# A nanobody against a DUF1659 domain-containing protein

The target is a DUF1659 domain-containing protein from Bacillaceae, or possibly one domain of it. The site lies mostly on its strands and includes a few loop residues.

Target sequence: MNRESLINKNLIVAIEEGLDEKGKPIVKRYTYSNIKDDATPADLSLAANAIADLYNGLPYQFRTVNTNILV

Starting nanobody (VHH): QVQLVESGGGLVQAGGSLRLSCAASGFTSGIYYMGWYRQAPGKEREFVAAIEIRRGNLYYADSVKGRFTISRDNAKNTVYLQMNSLKPEDTAVYYCAVLGYDPYTDDGEYDYWGQGTQVTVSS

Computed backbone of the complex, before any changes:
Amino acid sequence: MNRESLINKNLIVAIEEGLDEKGKPIVKRYTYSNIKDDATPADLSLAANAIADLYNGLPYQFRTVNTNILV
Amino acid sequence: QVQLVESGGGLVQAGGSLRLSCAASGFTSGIYYMGWYRQAPGKEREFVAAIEIRRGNLYYADSVKGRFTISRDNAKNTVYLQMNSLKPEDTAVYYCAVLGYDPYTDDGEYDYWGQGTQVTVSS
Repeated sequence: MNRESLINKNLIVAIEEGLDEKGKPIVKRYTYSNIKDDATPADLSLAANAIADLYNGLPYQFRTVNTNILV
Repeated sequence: QVQLVESGGGLVQAGGSLRLSCAASGFTSGIYYMGWYRQAPGKEREFVAAIEIRRGNLYYADSVKGRFTISRDNAKNTVYLQMNSLKPEDTAVYYCAVLGYDPYTDDGEYDYWGQGTQVTVSS
């Protein structure tokens, strides 16, 4: 039977901070490593929004990056 | 399906005015920026103006400040570019550009571009 085992979870908070002089969007990505295995999507969303409120700009995207080993 | 429909281009004499519009449809996750770029023959595409949808912040290239005004219809995903005091140097194809919340778009890039509308300013 195929199983995945989570070995790393990162939370990425992307903040949009306006346009540069050429009109291109400025997106800053902040990575928070070593997120608990049992963090729920609701917990992650709450934390990501709280983090985003600390920056100048607007939340653009929140994502998780999960690395699993196949066993 | 995402669509951008530009209109309002044409031929105008120097000192005249034109109003461009760009109607966006098919954006299910919303729109972050709408704006305008232009490209004259033999030149690179350059920024003209943009509006950030959520906060209403406005951005203008130095070459158009005081002459062009970008605005938005709050009831629609439509943006307008009022171009006053037009100069021959404003002659170009004007492209609408949209940044949505598409997860596949590279940072620093716009998701979608219109087909362009020609603006010609005669001396």

All structures and binding effects here are predicted by computation, with none measured in the laboratory. Numbering runs sequentially along each chain and follows no antibody scheme.

At the start, all three binding loops touch the target. In CDR1, binder Y33 hydrogen-bonds to target E16 and lies against G18 and L19. In CDR2, binder R54 and R55 meet target L58, while binder Y59 covers target G18 and L19. In CDR3, binder Y101 touches target Y60. From the framework, F47 rests on target L19, K22 and G23, and Y37 hydrogen-bonds to the G23 backbone. Each variant is compared with the baseline, the best design so far.

## D to G at position 102

Binder D102, in CDR3, only grazes target Y60 and Q61. Introduced into the baseline, the swap to G produces a predicted loss in binding. G102 still grazes Q61, while binder Y33 trades contact with target G18 for P25. Glycine may loosen the loop, and the swap is dropped.

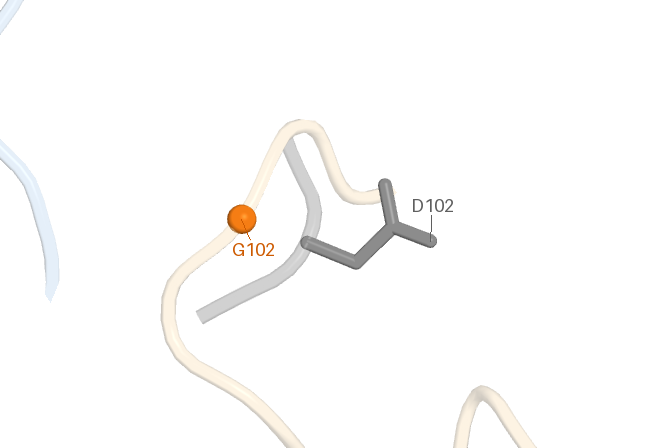
D to G at position 102, with the old side chain gray and the new orange; target residues, blue in other close-ups, are too distant to draw. In every panel, a dashed line is a polar contact in that particular model; a bond that most other predictions lack is treated as absent in the text.

## Y to E at position 59

Binder Y59, in CDR2, lies against target G18 and L19. If it becomes E, the binder is expected to bind worse. The variant cannot be placed reliably, but a charged side chain probably covers this nonpolar patch less well than a ring. Y59 stays.

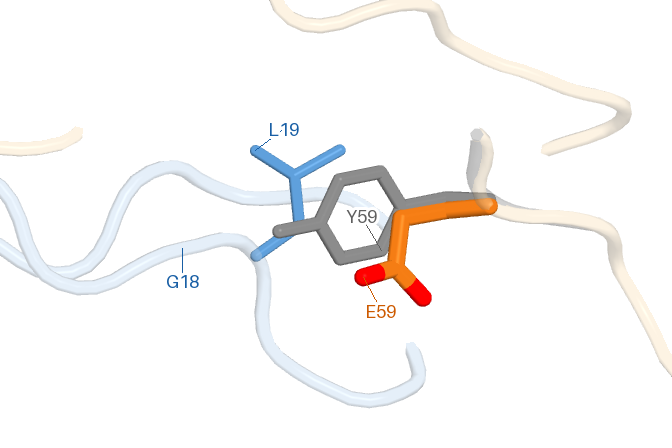
Y to E at position 59, laid onto the earlier pose beside target G18 and L19.

## Y to I at position 101

Binder Y101, in CDR3, rests on target Y60. In the model, the swap to I renders the binder stickier toward the target. I101 keeps Y60 and reaches target E16 and V27, while binder Y33 gains target P25. The compact, branched side chain seems to fit this surface better. This variant becomes the baseline.

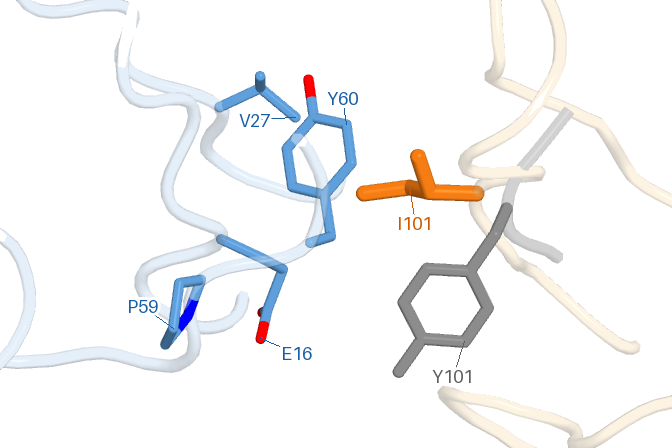
Y to I at position 101, with target E16, V27, P59 and Y60.

## Y to W at position 33 and R to D at position 54

Binder Y33 hydrogen-bonds to target E16 and touches G18, L19 and P25; binder R54 leans on target L58. Introduced together, W33 and D54 produce a large predicted loss in binding. No trustworthy pose emerges. Tryptophan may be too bulky, or aspartate ill suited to a leucine neighbor, but the effects cannot be separated. Neither swap is kept.

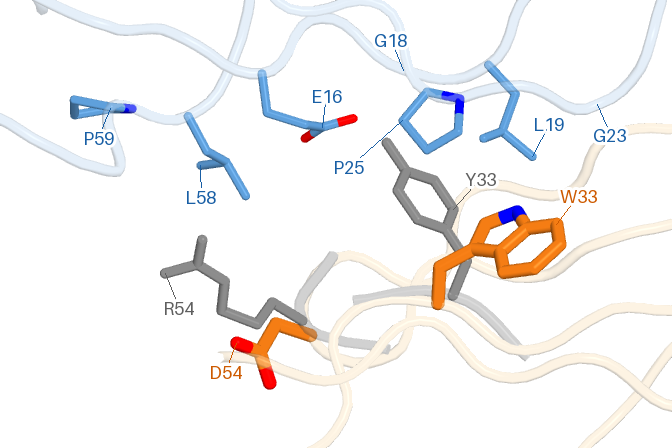
Y to W at position 33 and R to D at position 54, laid onto the earlier pose near target E16, L19, P25 and L58.

## E to F at position 109

Binder E109, in CDR3, just brushes target V27. If it becomes F, the binder is predicted to bind about equally well. F109 covers target E16, P25, V27 and Y60, and binder Y32 meets target L58. However, binder Y33, Y37 and F47 lose packing against target P25, G23 and L19, respectively, which may cancel the benefit. The baseline is unchanged.

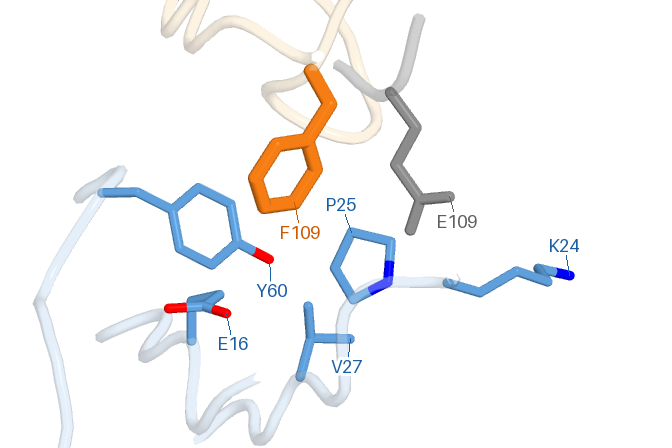
E to F at position 109, with target E16, K24, P25, V27 and Y60.

## Y to E at position 33 and R to V at position 55

Binder Y33 hydrogen-bonds to target E16, while binder R55 touches target G57 and L58 and hydrogen-bonds to the G57 backbone. Swapping in E33 and V55 renders the modelled binder far less sticky. Its placement is uncertain. Repulsion between E33 and target E16 is plausible, though losing the arginine may also matter. Both swaps are discarded.

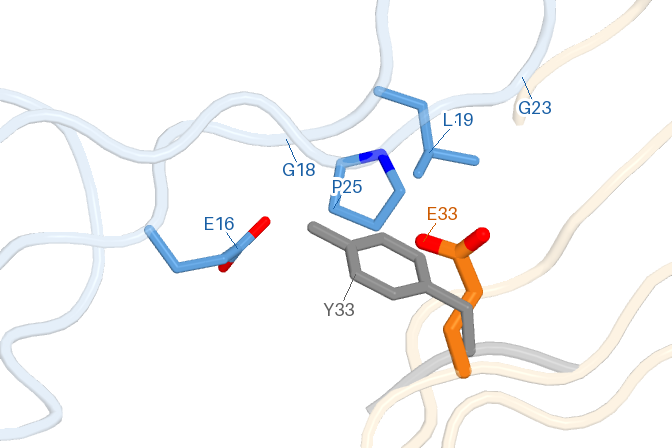
Y to E at position 33, laid onto the earlier pose near target E16, G18, L19 and P25.

## Y to R at position 32 and R to I at position 54

Binder Y32, in CDR1, has no lasting contact with the target, and binder R54 touches target L58. Introduced into the baseline, R32 and I54 produce a predicted gain in binding. R32 forms a salt bridge with target E16 and hydrogen-bonds to the L58 backbone, while I54 gives L58 a nonpolar partner. Either could be responsible, and both are carried forward.

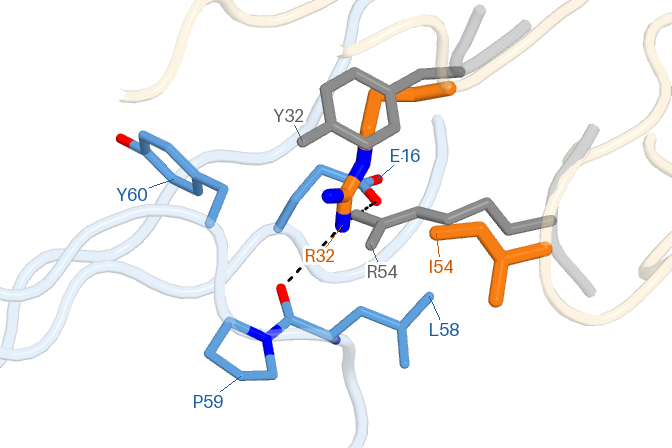
Y to R at position 32 and R to I at position 54, with target E16, L58, P59 and Y60.

## R to G at position 55

Binder R55 lies along target G57 and L58. If it becomes G, the binder is expected to bind worse. G55 makes no stable contact, binder I54 loses target L58, and binder F47 loses target L19. In this baseline, the arginine may help seat the binder, and it stays.

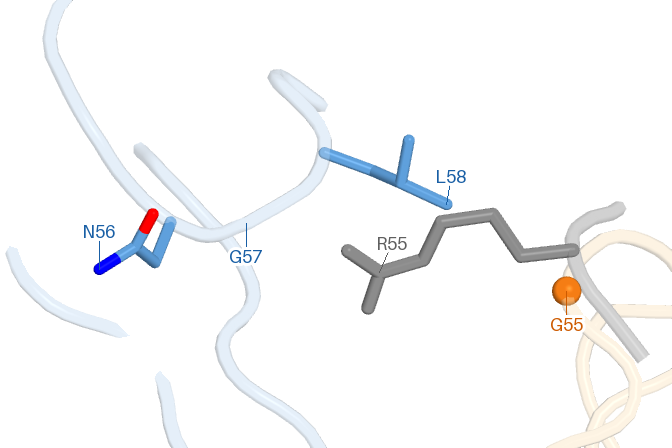
R to G at position 55, with target N56, G57 and L58.

## T to G at position 105

Binder T105, in CDR3, makes a backbone hydrogen bond to target Q61. In the model, the swap to G renders the binder far less sticky. That bond survives, though binder Y33 loses one to the backbone of target G18. The contacts hardly explain so large a loss; added loop flexibility is one possibility. T105 is retained.

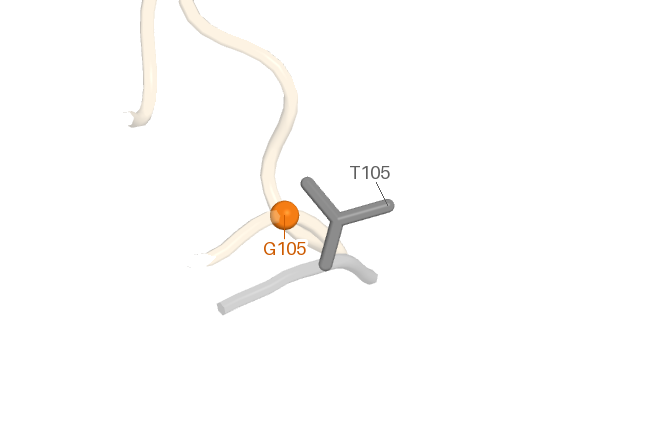
T to G at position 105, with no target residue near enough to draw.

## E to T at position 52

Binder E52, in CDR2, sits near target E16, another negative charge. Introduced into the baseline, the swap to T produces a large predicted loss in binding. Removing a repulsion might be expected to help, and no dependable pose is available to explain the result. E52 may support the binder's own loops, and it remains.

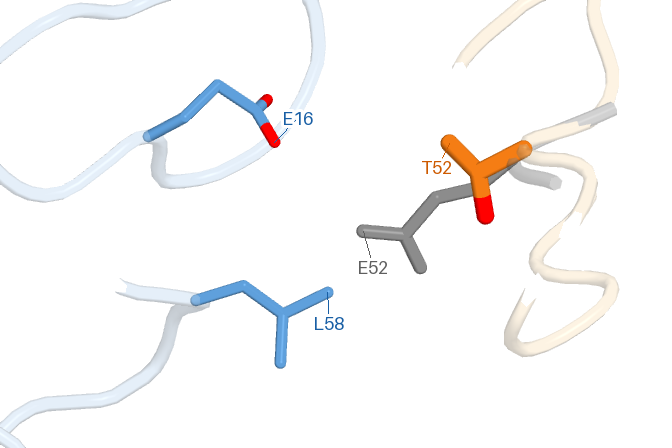
E to T at position 52, laid onto the earlier pose near target E16 and L58.

## R to V at position 32

Binder R32 pairs with target E16 and hydrogen-bonds to the backbone of target L58. If it becomes V, the binder is predicted to bind far worse. V32 touches E16 but can make neither polar interaction. The binder shifts, gaining contacts with target K22, G23 and V27, while its I101 leaves target E16 and Y60. This single swap suggests that arginine's charge and reach matter, and R32 stays.

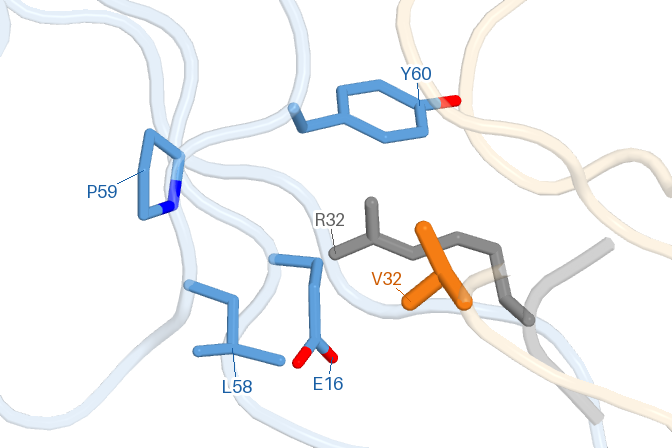
R to V at position 32, with target E16, L58, P59 and Y60.

## P to F at position 103

Binder P103, in CDR3, makes a backbone hydrogen bond to target Q61. The swap to F renders the modelled binder far less sticky. F103 keeps the bond and adds contact with target Y60, and binder Y110 bonds to the backbone of target G23. Yet binder Y33 loses target G18, and binder F47 loses target L19. Proline probably holds a loop shape that suits the wider interface, and it is kept.

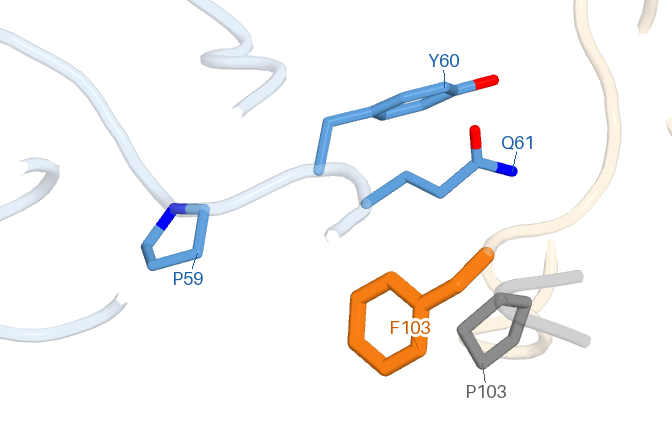
P to F at position 103, with target P59, Y60 and Q61.

## P to D at position 103

The same proline, with its backbone bond to target Q61, now becomes D. Introduced into the baseline, this swap produces a predicted loss in binding. D103 loses the bond and only skims target Y60. Hydrogen bonds form to the backbone of target K22 and G23, but binder R32 loses its salt bridge and binder Y33 leaves target G18. Proline's rigidity again seems useful, and the baseline stands.

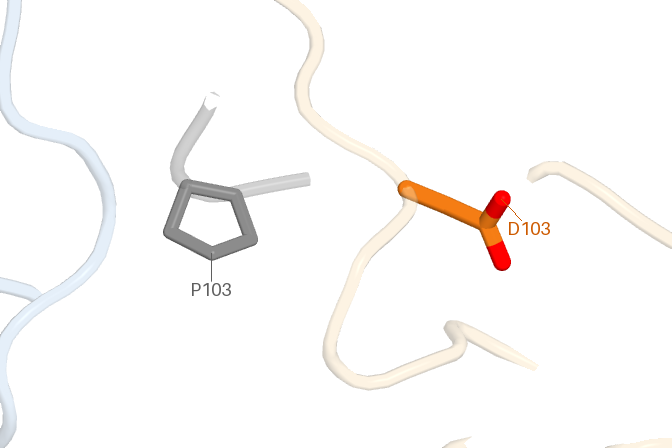
P to D at position 103, with the old binder laid onto the new pose and no target residue near enough to draw.

## E to F at position 109, with R32 and I54 present

In the current baseline, binder E109 rests against target V27. If it becomes F, the binder is expected to bind better. The ring again spans target E16, P25, V27 and Y60. Binder Y33 loses its hydrogen bond to target G18 and binder I101 leaves target E16, but this time the framework loses no packing. R32 and I54 may seat the binder so that the ring fits at less cost. This variant becomes the baseline.

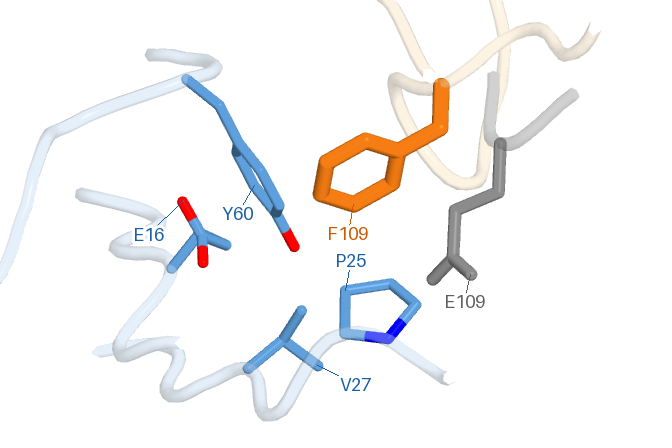
E to F at position 109, with target E16, P25, V27 and Y60.

## Y to V at position 33 and Y to R at position 59

Both binder tyrosines cover target G18 and L19, and Y33 also hydrogen-bonds to target E16. In the model, swapping in V33 and R59 renders the binder far less sticky. The pose moves: V33 touches target L19 and P25, and R59 bonds to the backbone of target L19 and D20. These gains apparently cannot offset the losses, including the E16 bond and binder Y37's bond to target G23. Neither swap can be blamed alone, and both are dropped.

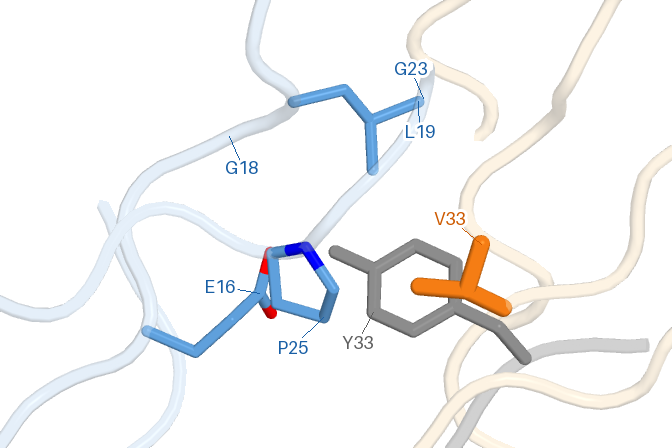
Y to V at position 33, with target E16, G18, L19, G23 and P25.

## Y to E at position 33

Binder Y33, bonded to target E16 and lying over G18 and L19, now changes alone. Introduced into the baseline, E33 produces a large predicted loss in binding. There is no reliable pose, but the likely cause is replacing a well-seated ring with a negative charge beside E16. Y33 stays.

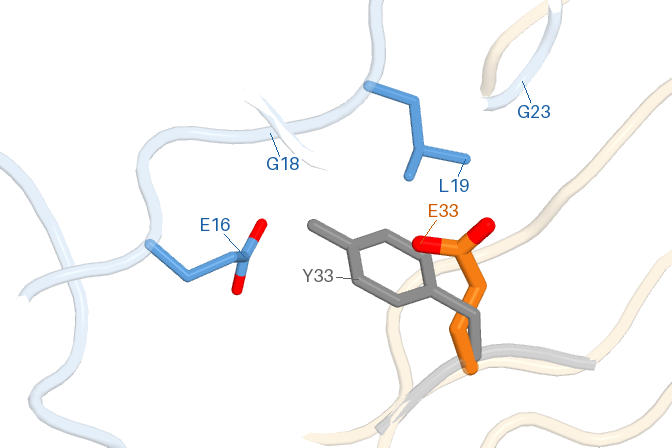
Y to E at position 33, laid onto the earlier pose near target E16, G18, L19 and G23.

## R to G at position 55 and T to S at position 105

Binder R55 touches target L58, and binder T105 bonds through its backbone to target Q61. If they become G and S, respectively, the binder is predicted to bind about equally well. G55 loses steady contact, while S105 keeps the bond. Either R55 matters less in this baseline or serine compensates for its removal. The pair is not adopted.

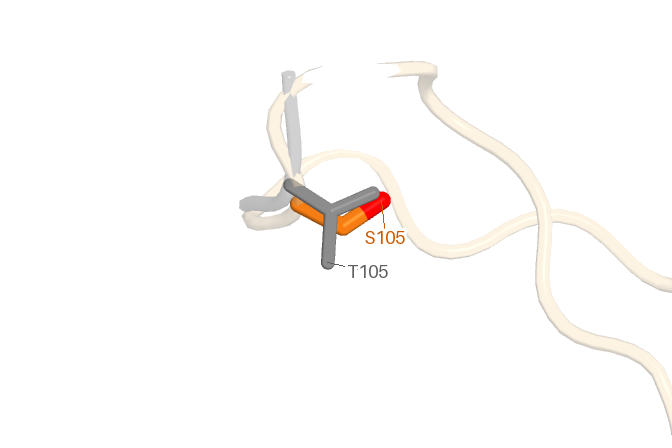
T to S at position 105, with no target residue near enough to draw.

## D to E at position 106

Binder D106, in CDR3, holds target R63 through a salt bridge and a backbone hydrogen bond. The swap to E leaves the modelled binder about as sticky as before. E106 makes both interactions, suggesting that either length of acidic side chain serves. The baseline keeps D106.

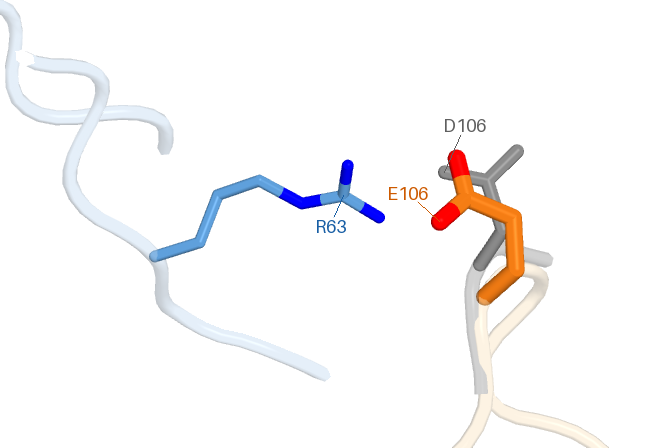
D to E at position 106, with target R63.

## The final design

The best design carries four swaps: Y to R at position 32, R to I at position 54, Y to I at position 101 and E to F at position 109. It is predicted to bind far better than the starting nanobody, with moderate confidence in the modelled interface.

Final sequence: QVQLVESGGGLVQAGGSLRLSCAASGFTSGIRYMGWYRQAPGKEREFVAAIEIIRGNLYYADSVKGRFTISRDNAKNTVYLQMNSLKPEDTAVYYCAVLGIDPYTDDGFYDYWGQGTQVTVSS

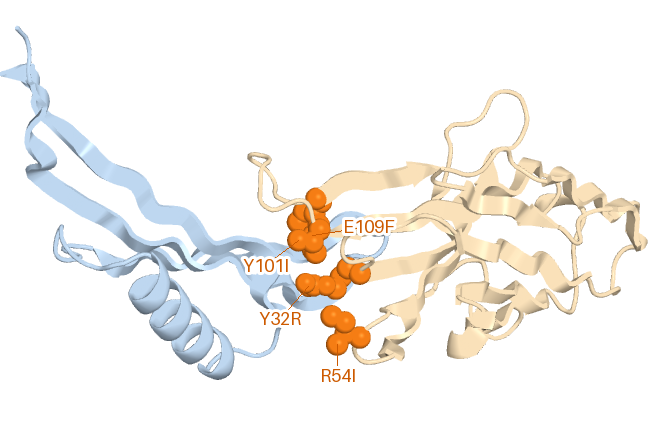
The whole final complex, with the target pale blue, the binder pale orange and the side chains that differ from the start as orange spheres.

## What this target wants from a binder

Around target E16, the predictions favor a long positive side chain at binder position 32 and a tyrosine at 33, which supplies both a hydrogen bond and a flat ring. Binder Y33, Y59 and F47 together cover the patch around target L19, with binder Y37 bonding to the nearby backbone.

Elsewhere they favor nonpolar packing: a branched I101 against target Y60, and an aromatic F109 across target P25, V27 and Y60, although that ring helps only once R32 and I54 are present. Binder I54 and R55 meet target L58, but I54 is never tested alone and the value of R55 seems to depend on context. In CDR3, the favored arrangement has proline at 103 and threonine, or perhaps serine, at 105 making backbone bonds to target Q61, with an acid at 106 facing target R63.

The predictions argue against acids at binder positions 33, 59 and 103, valine at 32, phenylalanine at 103, threonine at 52, and glycine at 102 or 105. Even a side chain that scarcely touches the target can be costly to replace, and a new contact tends to pay off only when the rest of the interface stays seated.